Scientist: How does an antibody grip a surface where greasy side chains sit among charged ones and exposed backbone needs hydrogen-bond partners? That is the problem at this site on a Desulfobacter VapC family toxin, from a type II toxin-antitoxin system.

The target is: MIFLDTCALLYYAFERKQLSFTATRKIEENDGFLISSISIWEIGIKIKKGKLNIPISLQEFISKLHQVHHFYILSIDEKIWMDSLNLVWDHRDPADRVIVASAGANHMELLTSDRIILDFYFKAVW

The starting Fv is: VH: EVKLEESGGGLVQPGGSMKLSCAASGFTFSLVDMDWVRQSPEKGLEWVAEIENKKNNYAIHYAESVKGRFTVSRDDSKSSVYLQMNSLRAEDTGIYYCSGMSGFYWGQGTLVTVSA VL: QVVLTQSPGIMSASPGEKVTITCSASSSISYVYWFQQKPGTSPKLWIYSTSWLASGVPARFRGSGSGTSYSLTISRMEAEDAATYYCQQASSYPLTFGGGTKLEIK

Predicted starting complex, target first:
Amino acid sequence: MIFLDTCALLYYAFERKQLSFTATRKIEENDGFLISSISIWEIGIKIKKGKLNIPISLQEFISKLHQVHHFYILSIDEKIWMDSLNLVWDHRDPADRVIVASAGANHMELLTSDRIILDFYFKAVW
Amino acid sequence: EVKLEESGGGLVQPGGSMKLSCAASGFTFSLVDMDWVRQSPEKGLEWVAEIENKKNNYAIHYAESVKGRFTVSRDDSKSSVYLQMNSLRAEDTGIYYCSGMSGFYWGQGTLVTVSA
Amino acid sequence: QVVLTQSPGIMSASPGEKVTITCSASSSISYVYWFQQKPGTSPKLWIYSTSWLASGVPARFRGSGSGTSYSLTISRMEAEDAATYYCQQASSYPLTFGGGTKLEIK
């Protein structure tokens, strides 16, 4: 099982050419995937702001994700919110903090191309 | 509704030049990679060129068969992508498609015929 | 350059038959796209990222594979499935297509 951040999810779904060699290998080596439900919110907001294009509706995308074998969308409980707030990290992006906290709570590698996350989370890979 | 509409095709002599245009609507053009793909009975579908979106600094790639002769460009303010074709050869004959977002979007194509 | 070889080049199937179209790569790739094309029309994305069905594609279609071997399967052939199918790789430049498989209804 490997955790995906929002960008890694979108690359996996729609733009696999953007995955690094390591990221591609990690996807092939893992039998399942997790994302935080905050990635859905992040995608929706970026589409509304004109900062992200995807070729299908967000609702259709979520439906497709539920059809992927061993693909899980994790809810955010109060523990994960508190963990995200308690990260000793100057990075203020709420989505990134929730994603890192969620991956950490599940003791999982996190697939991310974001250098800020790669520098902070010791199980982040790209 | 996404629409891609190619224009500029026609008959041209070998060694001639032609410029194709593709007008896009129904999506945020500056966020999308754009490709040219051609089709002929002899070779089927053949990728020609790609120009990546603004976040990737408009990086450009060409098929070896067209490199040095064709130039892809885009104008995000006009939601348009272009293919300048020089030193045309008979083997460049085919239907030229504008394609976007790794093949999620296709135009109807414009025919290019290179014949003496 | 990654060469994609599709097999068969042409085939016929009766309604209700299972159909399998293969796409072999000359070197390992991560994924393929499949396009459907009917005469006089543009290609349509049919399957993306190896196994994801495009919008409106019937559930009888499946995509699978890894490495150098990929396939498109129709569990039960229908007349509307008669078309030419192309695989494409985008793991490395130049992007390449297979030669196509023309699927006909008997």

Colleague: It has to combine packing with polar contacts across both helices and loops. The complex structures and the verdicts on binding drawn from them are all computed, not measured. HC and LC mark the antibody's heavy and light chains, numbered sequentially along each.

Scientist: What is your verdict on HC Phe104Val + LC Leu53Ser: a help, a hindrance, or neither?

Colleague: A large predicted hindrance. In the starting design, HC Phe104 in CDR-H3 rests against target Phe14 and Pro55, and the LC Leu53 backbone hydrogen-bonds to target Lys64. Valine may be too short for that hydrophobic patch, but this candidate has no reliable bound structure to check.

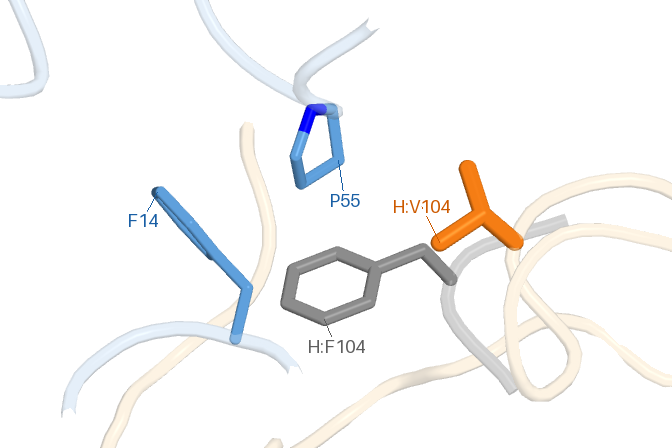
HC Phe104Val beside target Phe14 and Pro55, with the old side chain gray, the new one orange and target residues blue. In every panel, a dashed line is a polar contact in that particular model; the text follows the consensus of the predictions, so the two can differ.

Scientist: Should I expect HC Thr28Asn + HC Ser30Asn to boost binding?

Colleague: Yes, a boost is predicted, and this becomes the current lead. In CDR-H1, Thr28 only grazes target Gly50 and Asn53, whereas Asn28 makes a backbone hydrogen bond to Asn53. HC position 30 has no lasting contact either way, so the new bond is a plausible cause, though the edits aren't separated.

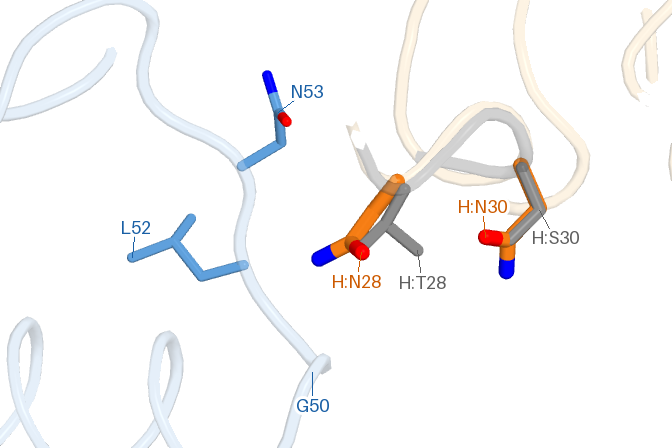
HC Thr28Asn + HC Ser30Asn with target Gly50, Leu52 and Asn53.

Scientist: Is HC Phe104Leu + LC Leu53Gln an improvement or a regression over the current lead?

Colleague: A large regression, as modelled. No dependable binding arrangement emerges, so the old contacts with target Phe14, Pro55 and Lys64 can't be followed. Leucine stays hydrophobic but lacks the flat ring, which may matter; the light-chain edit could also be responsible.

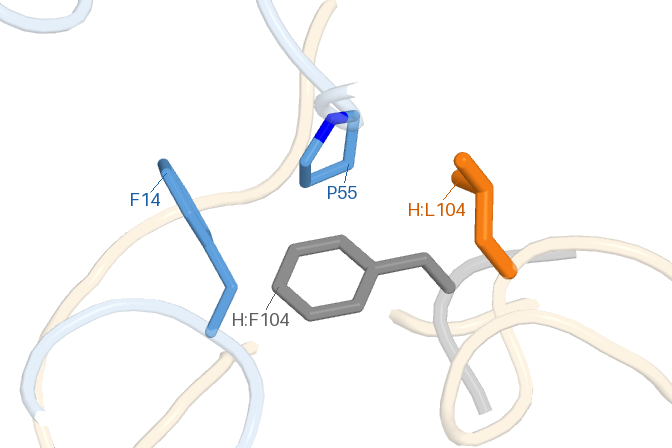
HC Phe104Leu beside target Phe14 and Pro55.

Scientist: Is the target predicted to be bound less tightly after LC Ser49Ile + LC Ser55Arg?

Colleague: Yes, far less tightly in the prediction. In CDR-L2, Ser49 hydrogen-bonds to the target's Ala13 backbone and lies against its Arg16, while Ser55 bonds to target Glu60. Larger residues might crowd these spots, but the complex is too uncertain to show it.

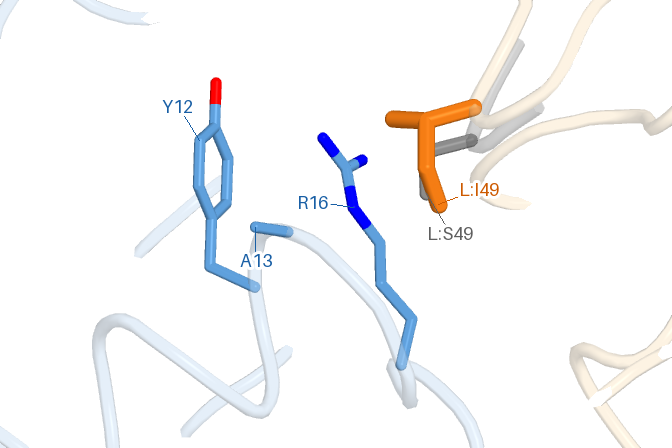
LC Ser49Ile with target Tyr12, Ala13 and Arg16.

Scientist: Does HC Glu52Asn + LC Tyr48His help, hinder, or neither?

Colleague: It is predicted to hinder. LC Tyr48, a framework residue, leans on target Phe14; histidine keeps that contact and adds a hydrogen bond to the Ala13 backbone. HC position 52 loses its charge and shifts from brushing target Gln18 to brushing Lys17. These contacts don't explain the decline.

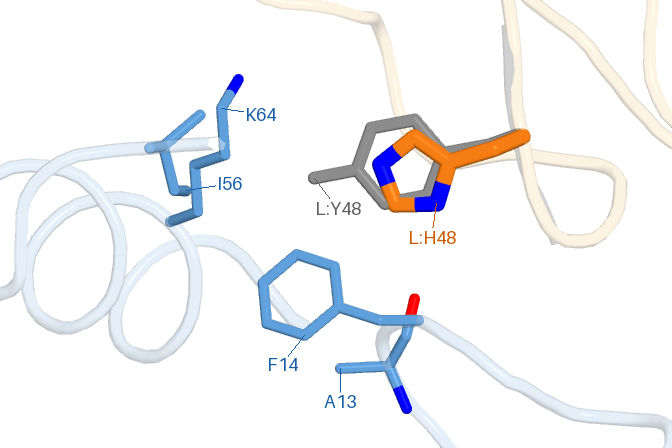
LC Tyr48His among target Ala13, Phe14, Ile56 and Lys64.

Scientist: Should I expect a boost from HC Phe27Ala + HC Val32Thr?

Colleague: No, expect a steep decline. HC Ala27 loses a faint contact with target Asn53, and HC Thr32 replaces packing against Asn53 with a hydrogen bond. HC Asn28 gains packing there, but HC Tyr105 loses its bond to Asn53, and LC Ser49 stops pressing on target Arg16. Removing the ring may reshape CDR-H1, or threonine may compete with the tyrosine.

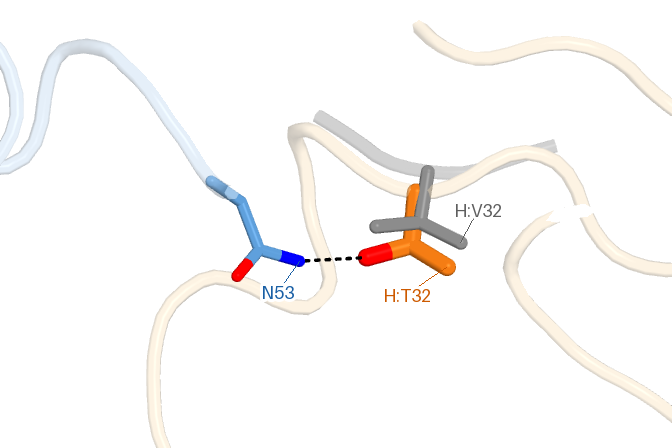
HC Val32Thr next to target Asn53.

Scientist: Is LC Ser49Arg alone an improvement or a regression?

Colleague: Neither; it is predicted to perform on par, so the current lead keeps serine. Arginine trades serine's contacts for hydrogen bonds to the backbone and side chain of target Tyr12, plus packing against Tyr12 and Ala13. HC Ser102, LC Tyr33 and LC Ala90 gain contact with target Arg16, while LC Tyr31 lets go of target Arg16 and Lys17, and HC Met101 of target Ile54. The gains and losses seem to cancel.

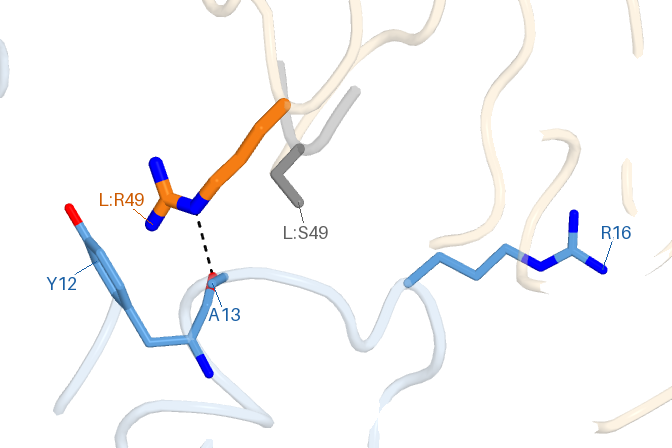
LC Ser49Arg with target Tyr12, Ala13 and Arg16.

Scientist: Would you expect a looser hold after HC Asn28Trp + HC Asn56Asp?

Colleague: Yes, the computed hold is looser. HC Trp28 lies against target Gly50 and Asn53 but gives up the backbone hydrogen bond, suggesting that bulk is a poor substitute on this loop. HC position 56 only skims target Gln18 either way, though its new charge could contribute.

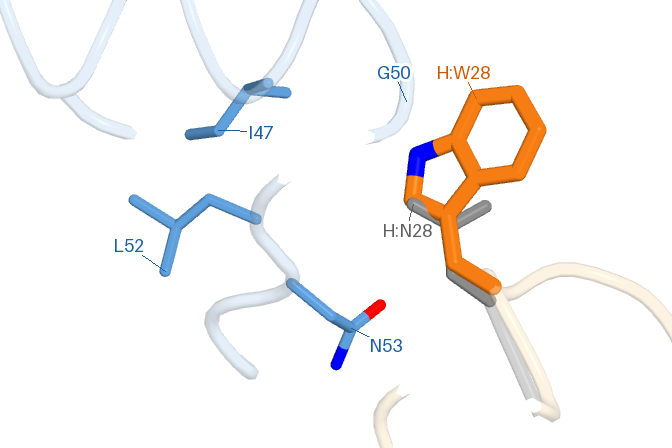
HC Asn28Trp with target Ile47, Gly50, Leu52 and Asn53.

Scientist: And your verdict on LC Tyr33Val + LC Ser49Trp?

Colleague: A predicted hindrance. LC Trp49 keeps the bond to the target's Ala13 backbone and covers Ala13 and Arg16. In CDR-L1, however, Val33 has neither the reach nor the hydroxyl for tyrosine's bond to the target's Phe14 backbone. LC Tyr48 also loses target Phe14, HC Met101 loses target Ile54, and LC Tyr31 loses its bond to target Lys17.

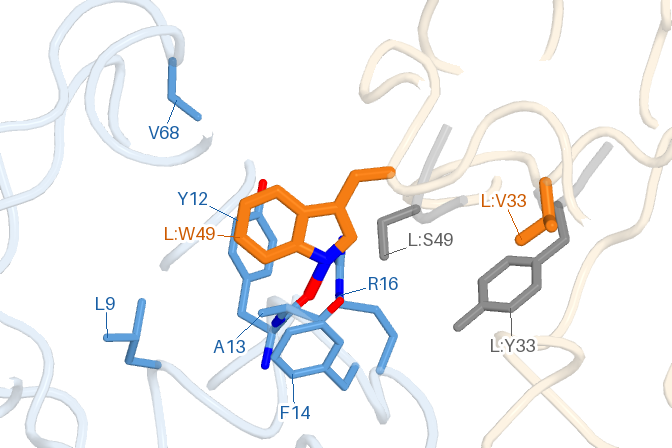
LC Tyr33Val + LC Ser49Trp with target residues including Tyr12, Ala13, Phe14 and Arg16.

Scientist: Should I expect HC Phe104His + LC Ser30Ala to strengthen binding?

Colleague: No, expect a large decline, with no trustworthy placement on the target. LC Ser30 only skirts target Thr24 and Glu28, so I suspect HC position 104 more. Histidine keeps a ring, but a polar one that may suit target Phe14 and Pro55 poorly.

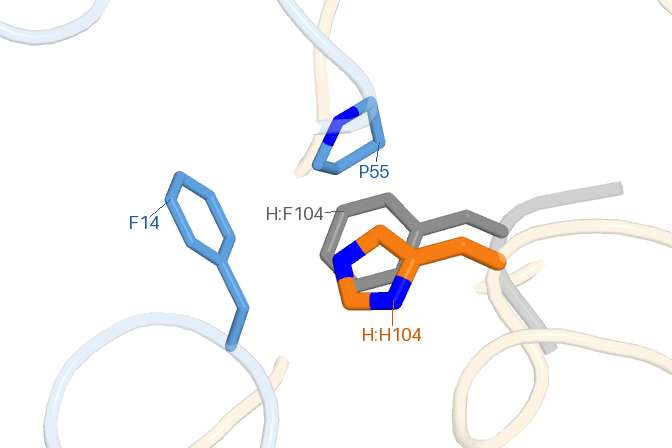
HC Phe104His beside target Phe14 and Pro55.

Scientist: Improvement or regression for HC Phe27His + HC Leu31Thr?

Colleague: A predicted regression. HC His27 turns a faint contact with target Asn53 into a backbone hydrogen bond. HC Leu31 spans target Lys51, Leu52 and Asn53; threonine keeps the first two and bonds to the Asn53 backbone. HC Asn28 gains packing against target Gly50 and Leu52, while HC Met101 loses target Ile54. The added hydrogen bonds may not repay the cost of stripping water from polar groups.

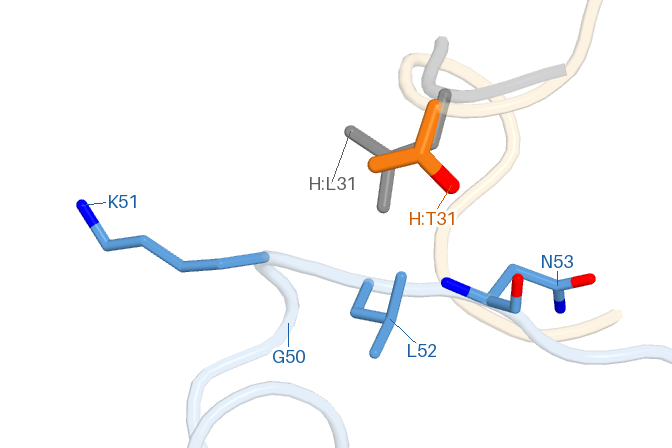
HC Leu31Thr along target Gly50, Lys51, Leu52 and Asn53.

Scientist: Does modelled binding weaken after HC Ser102Asn + LC Tyr31Phe?

Colleague: No, it is predicted to tighten, and this candidate becomes the current lead. In CDR-H3, Ser102 hardly reaches target Phe14 and Lys17, whereas the longer asparagine hydrogen-bonds to the Phe14 backbone and to Lys17. LC Phe31 gives up tyrosine's bond to the target's Lys17 backbone but packs against both Arg16 and Lys17, whose long carbon stems can suit a ring. HC Met101 loses target Ile54. Either edit could supply the gain.

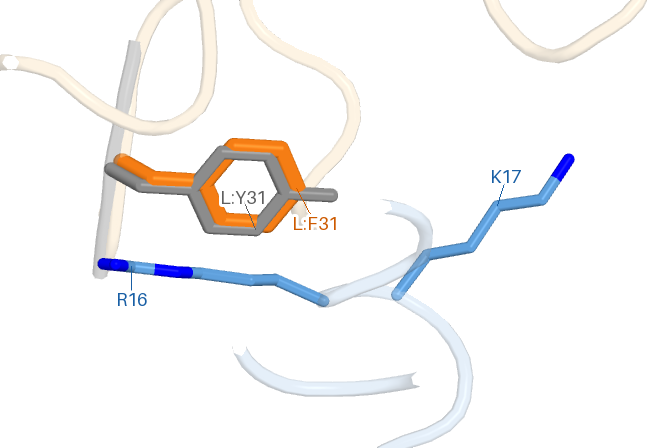
LC Tyr31Phe beside target Arg16 and Lys17.

Scientist: Is HC Asn56Val + LC Ser55Arg a help, a hindrance, or neither?

Colleague: A large hindrance, as computed. LC Arg55 replaces serine's hydrogen bond to target Glu60 with a salt bridge, and HC Val56 loses a marginal contact with target Gln18. That hardly explains so large a drop, but it shows that pairing opposite charges guarantees nothing.

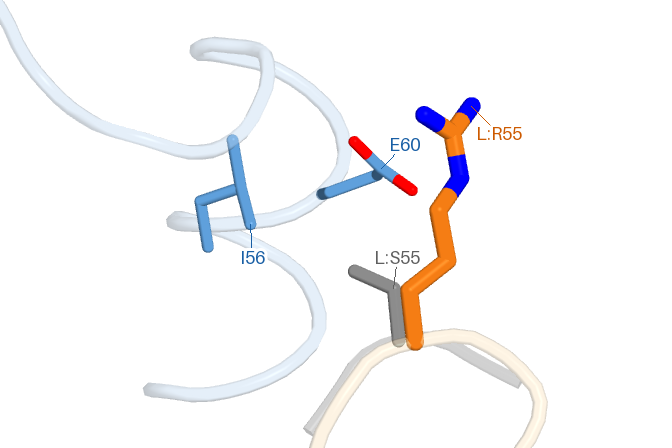
LC Ser55Arg with target Ile56 and Glu60.

Scientist: Should I expect LC Leu95Val to boost binding?

Colleague: Yes, a boost is predicted, and the edit joins the current lead. Neither residue at this CDR-L3 position holds a contact with the target, and HC Asn102 even loses its bond to the target's Phe14 backbone. The benefit may be indirect, perhaps through packing within the antibody.

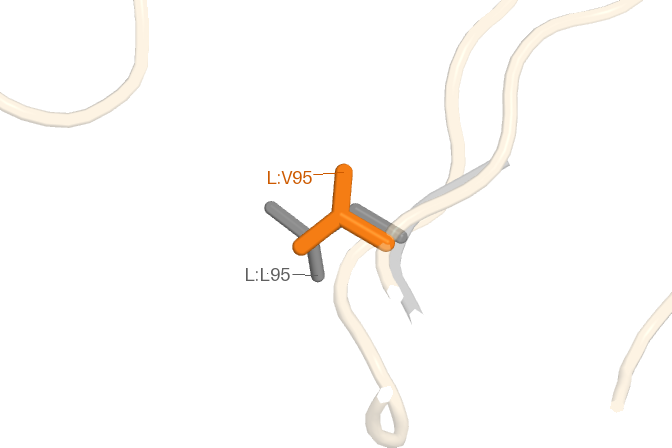
LC Leu95Val, with no target residue near enough to be drawn.

Scientist: Is LC Tyr48Phe + LC Ser55Phe an improvement or a regression?

Colleague: A large predicted regression. LC Phe48 still meets target Phe14, but LC Phe55 puts a nonpolar ring against target Glu60 where serine offers a hydrogen bond. Depriving a carboxylate of its partner is a plausible cost, although the lost tyrosine hydroxyl may matter too.

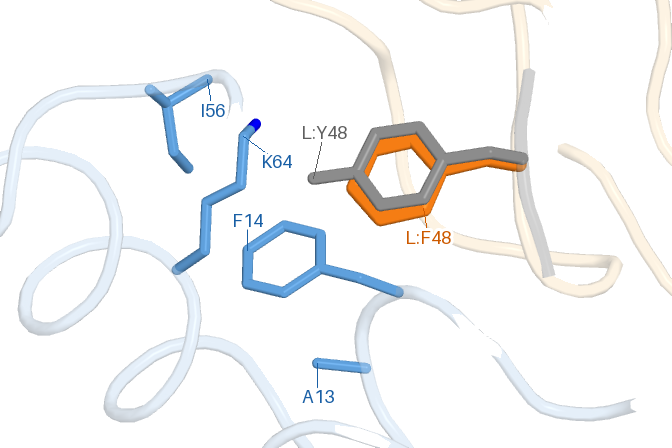
LC Tyr48Phe among target Ala13, Phe14, Ile56 and Lys64.

Scientist: Is the target expected to be held less tightly after HC Asn28Thr + LC Phe31Tyr?

Colleague: Yes, less tightly in the prediction. Both edits restore starting residues. HC Thr28 loses the backbone bond to target Asn53, while LC Tyr31 keeps its packing and regains the bond to the target's Lys17 backbone. At least one of the residues replaced therefore seems useful, and the contacts point toward HC Asn28.

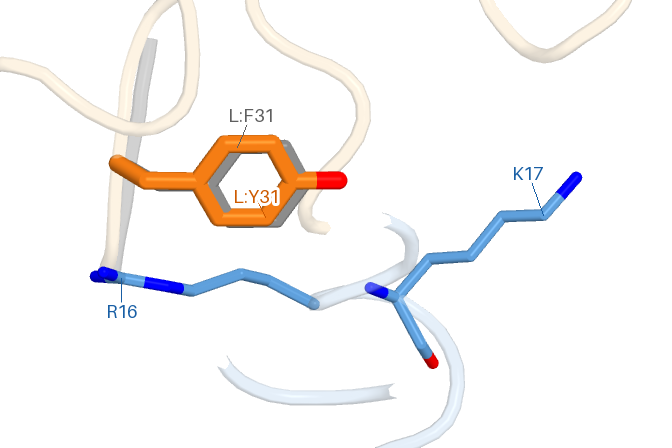
LC Phe31Tyr beside target Arg16 and Lys17.

Scientist: What is your verdict on HC Leu31Thr + LC Trp52Phe?

Colleague: A predicted hindrance. LC Trp52 in CDR-L2 bridges target Tyr12, Ala13, Phe61, Lys64 and Val68, whereas the smaller phenylalanine reaches only Tyr12 and Val68. HC Thr31 loses target Asn53, although HC Asn28 picks up target Gly50 and a bond to the Leu52 backbone. Both edits shrink the packing, which probably accounts for the decline.

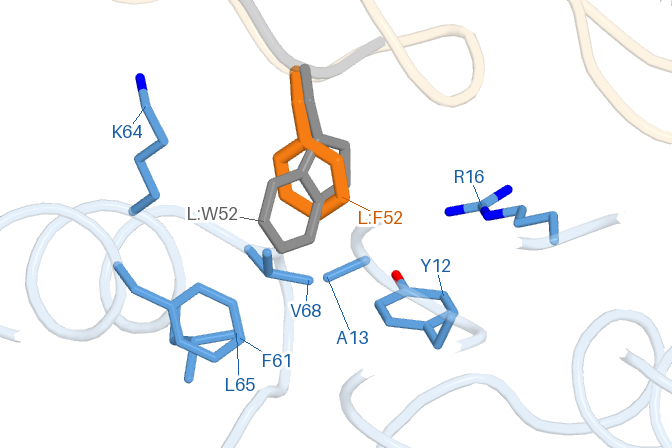
LC Trp52Phe with target residues including Tyr12, Ala13, Phe61, Lys64 and Val68.

Scientist: Which design comes out best overall?

Colleague: The one carrying HC Thr28Asn + HC Ser30Asn + HC Ser102Asn + LC Tyr31Phe + LC Leu95Val. It is predicted to bind far better than the starting design, with a confidently modelled interface.

Its sequence is: VH: EVKLEESGGGLVQPGGSMKLSCAASGFNFNLVDMDWVRQSPEKGLEWVAEIENKKNNYAIHYAESVKGRFTVSRDDSKSSVYLQMNSLRAEDTGIYYCSGMNGFYWGQGTLVTVSA VL: QVVLTQSPGIMSASPGEKVTITCSASSSISFVYWFQQKPGTSPKLWIYSTSWLASGVPARFRGSGSGTSYSLTISRMEAEDAATYYCQQASSYPVTFGGGTKLEIK

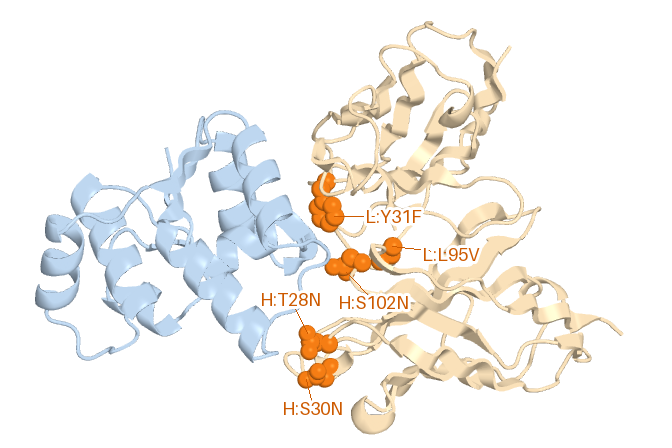
The whole final complex, with the target pale blue, the binder pale orange and the side chains that differ from the start as orange spheres.

Scientist: So what does this target want from a binder?

Colleague: The predictions favor aromatic packing: broad LC Trp52 across the target's helices, LC Tyr48 on target Phe14, HC Phe104 on target Pro55, and LC Phe31 along target Arg16 and Lys17. Hydrophobic HC Leu31, Val32 and Met101 cover the target loop from Lys51 to Pro55.

Around that packing, they favor well-placed polar partners. HC Asn28 and Tyr105 bond to target Asn53, while HC Asn102 and the acidic HC Asp33 and Glu50 engage target Lys17. LC Tyr33 and Ser49 bond to target backbone, the LC Leu53 backbone to target Lys64, and the small LC Ser55 to target Glu60.

They argue against replacing HC Phe104, putting bulk at LC position 55, shrinking LC Trp52 or Tyr33, and trading CDR-H1 hydrophobic residues for polar ones, although each warning rests on paired edits. LC position 49 tolerates arginine, and valine is preferred to leucine at LC position 95, away from the target. An extra hydrogen bond or salt bridge is not enough reason to expect tighter binding.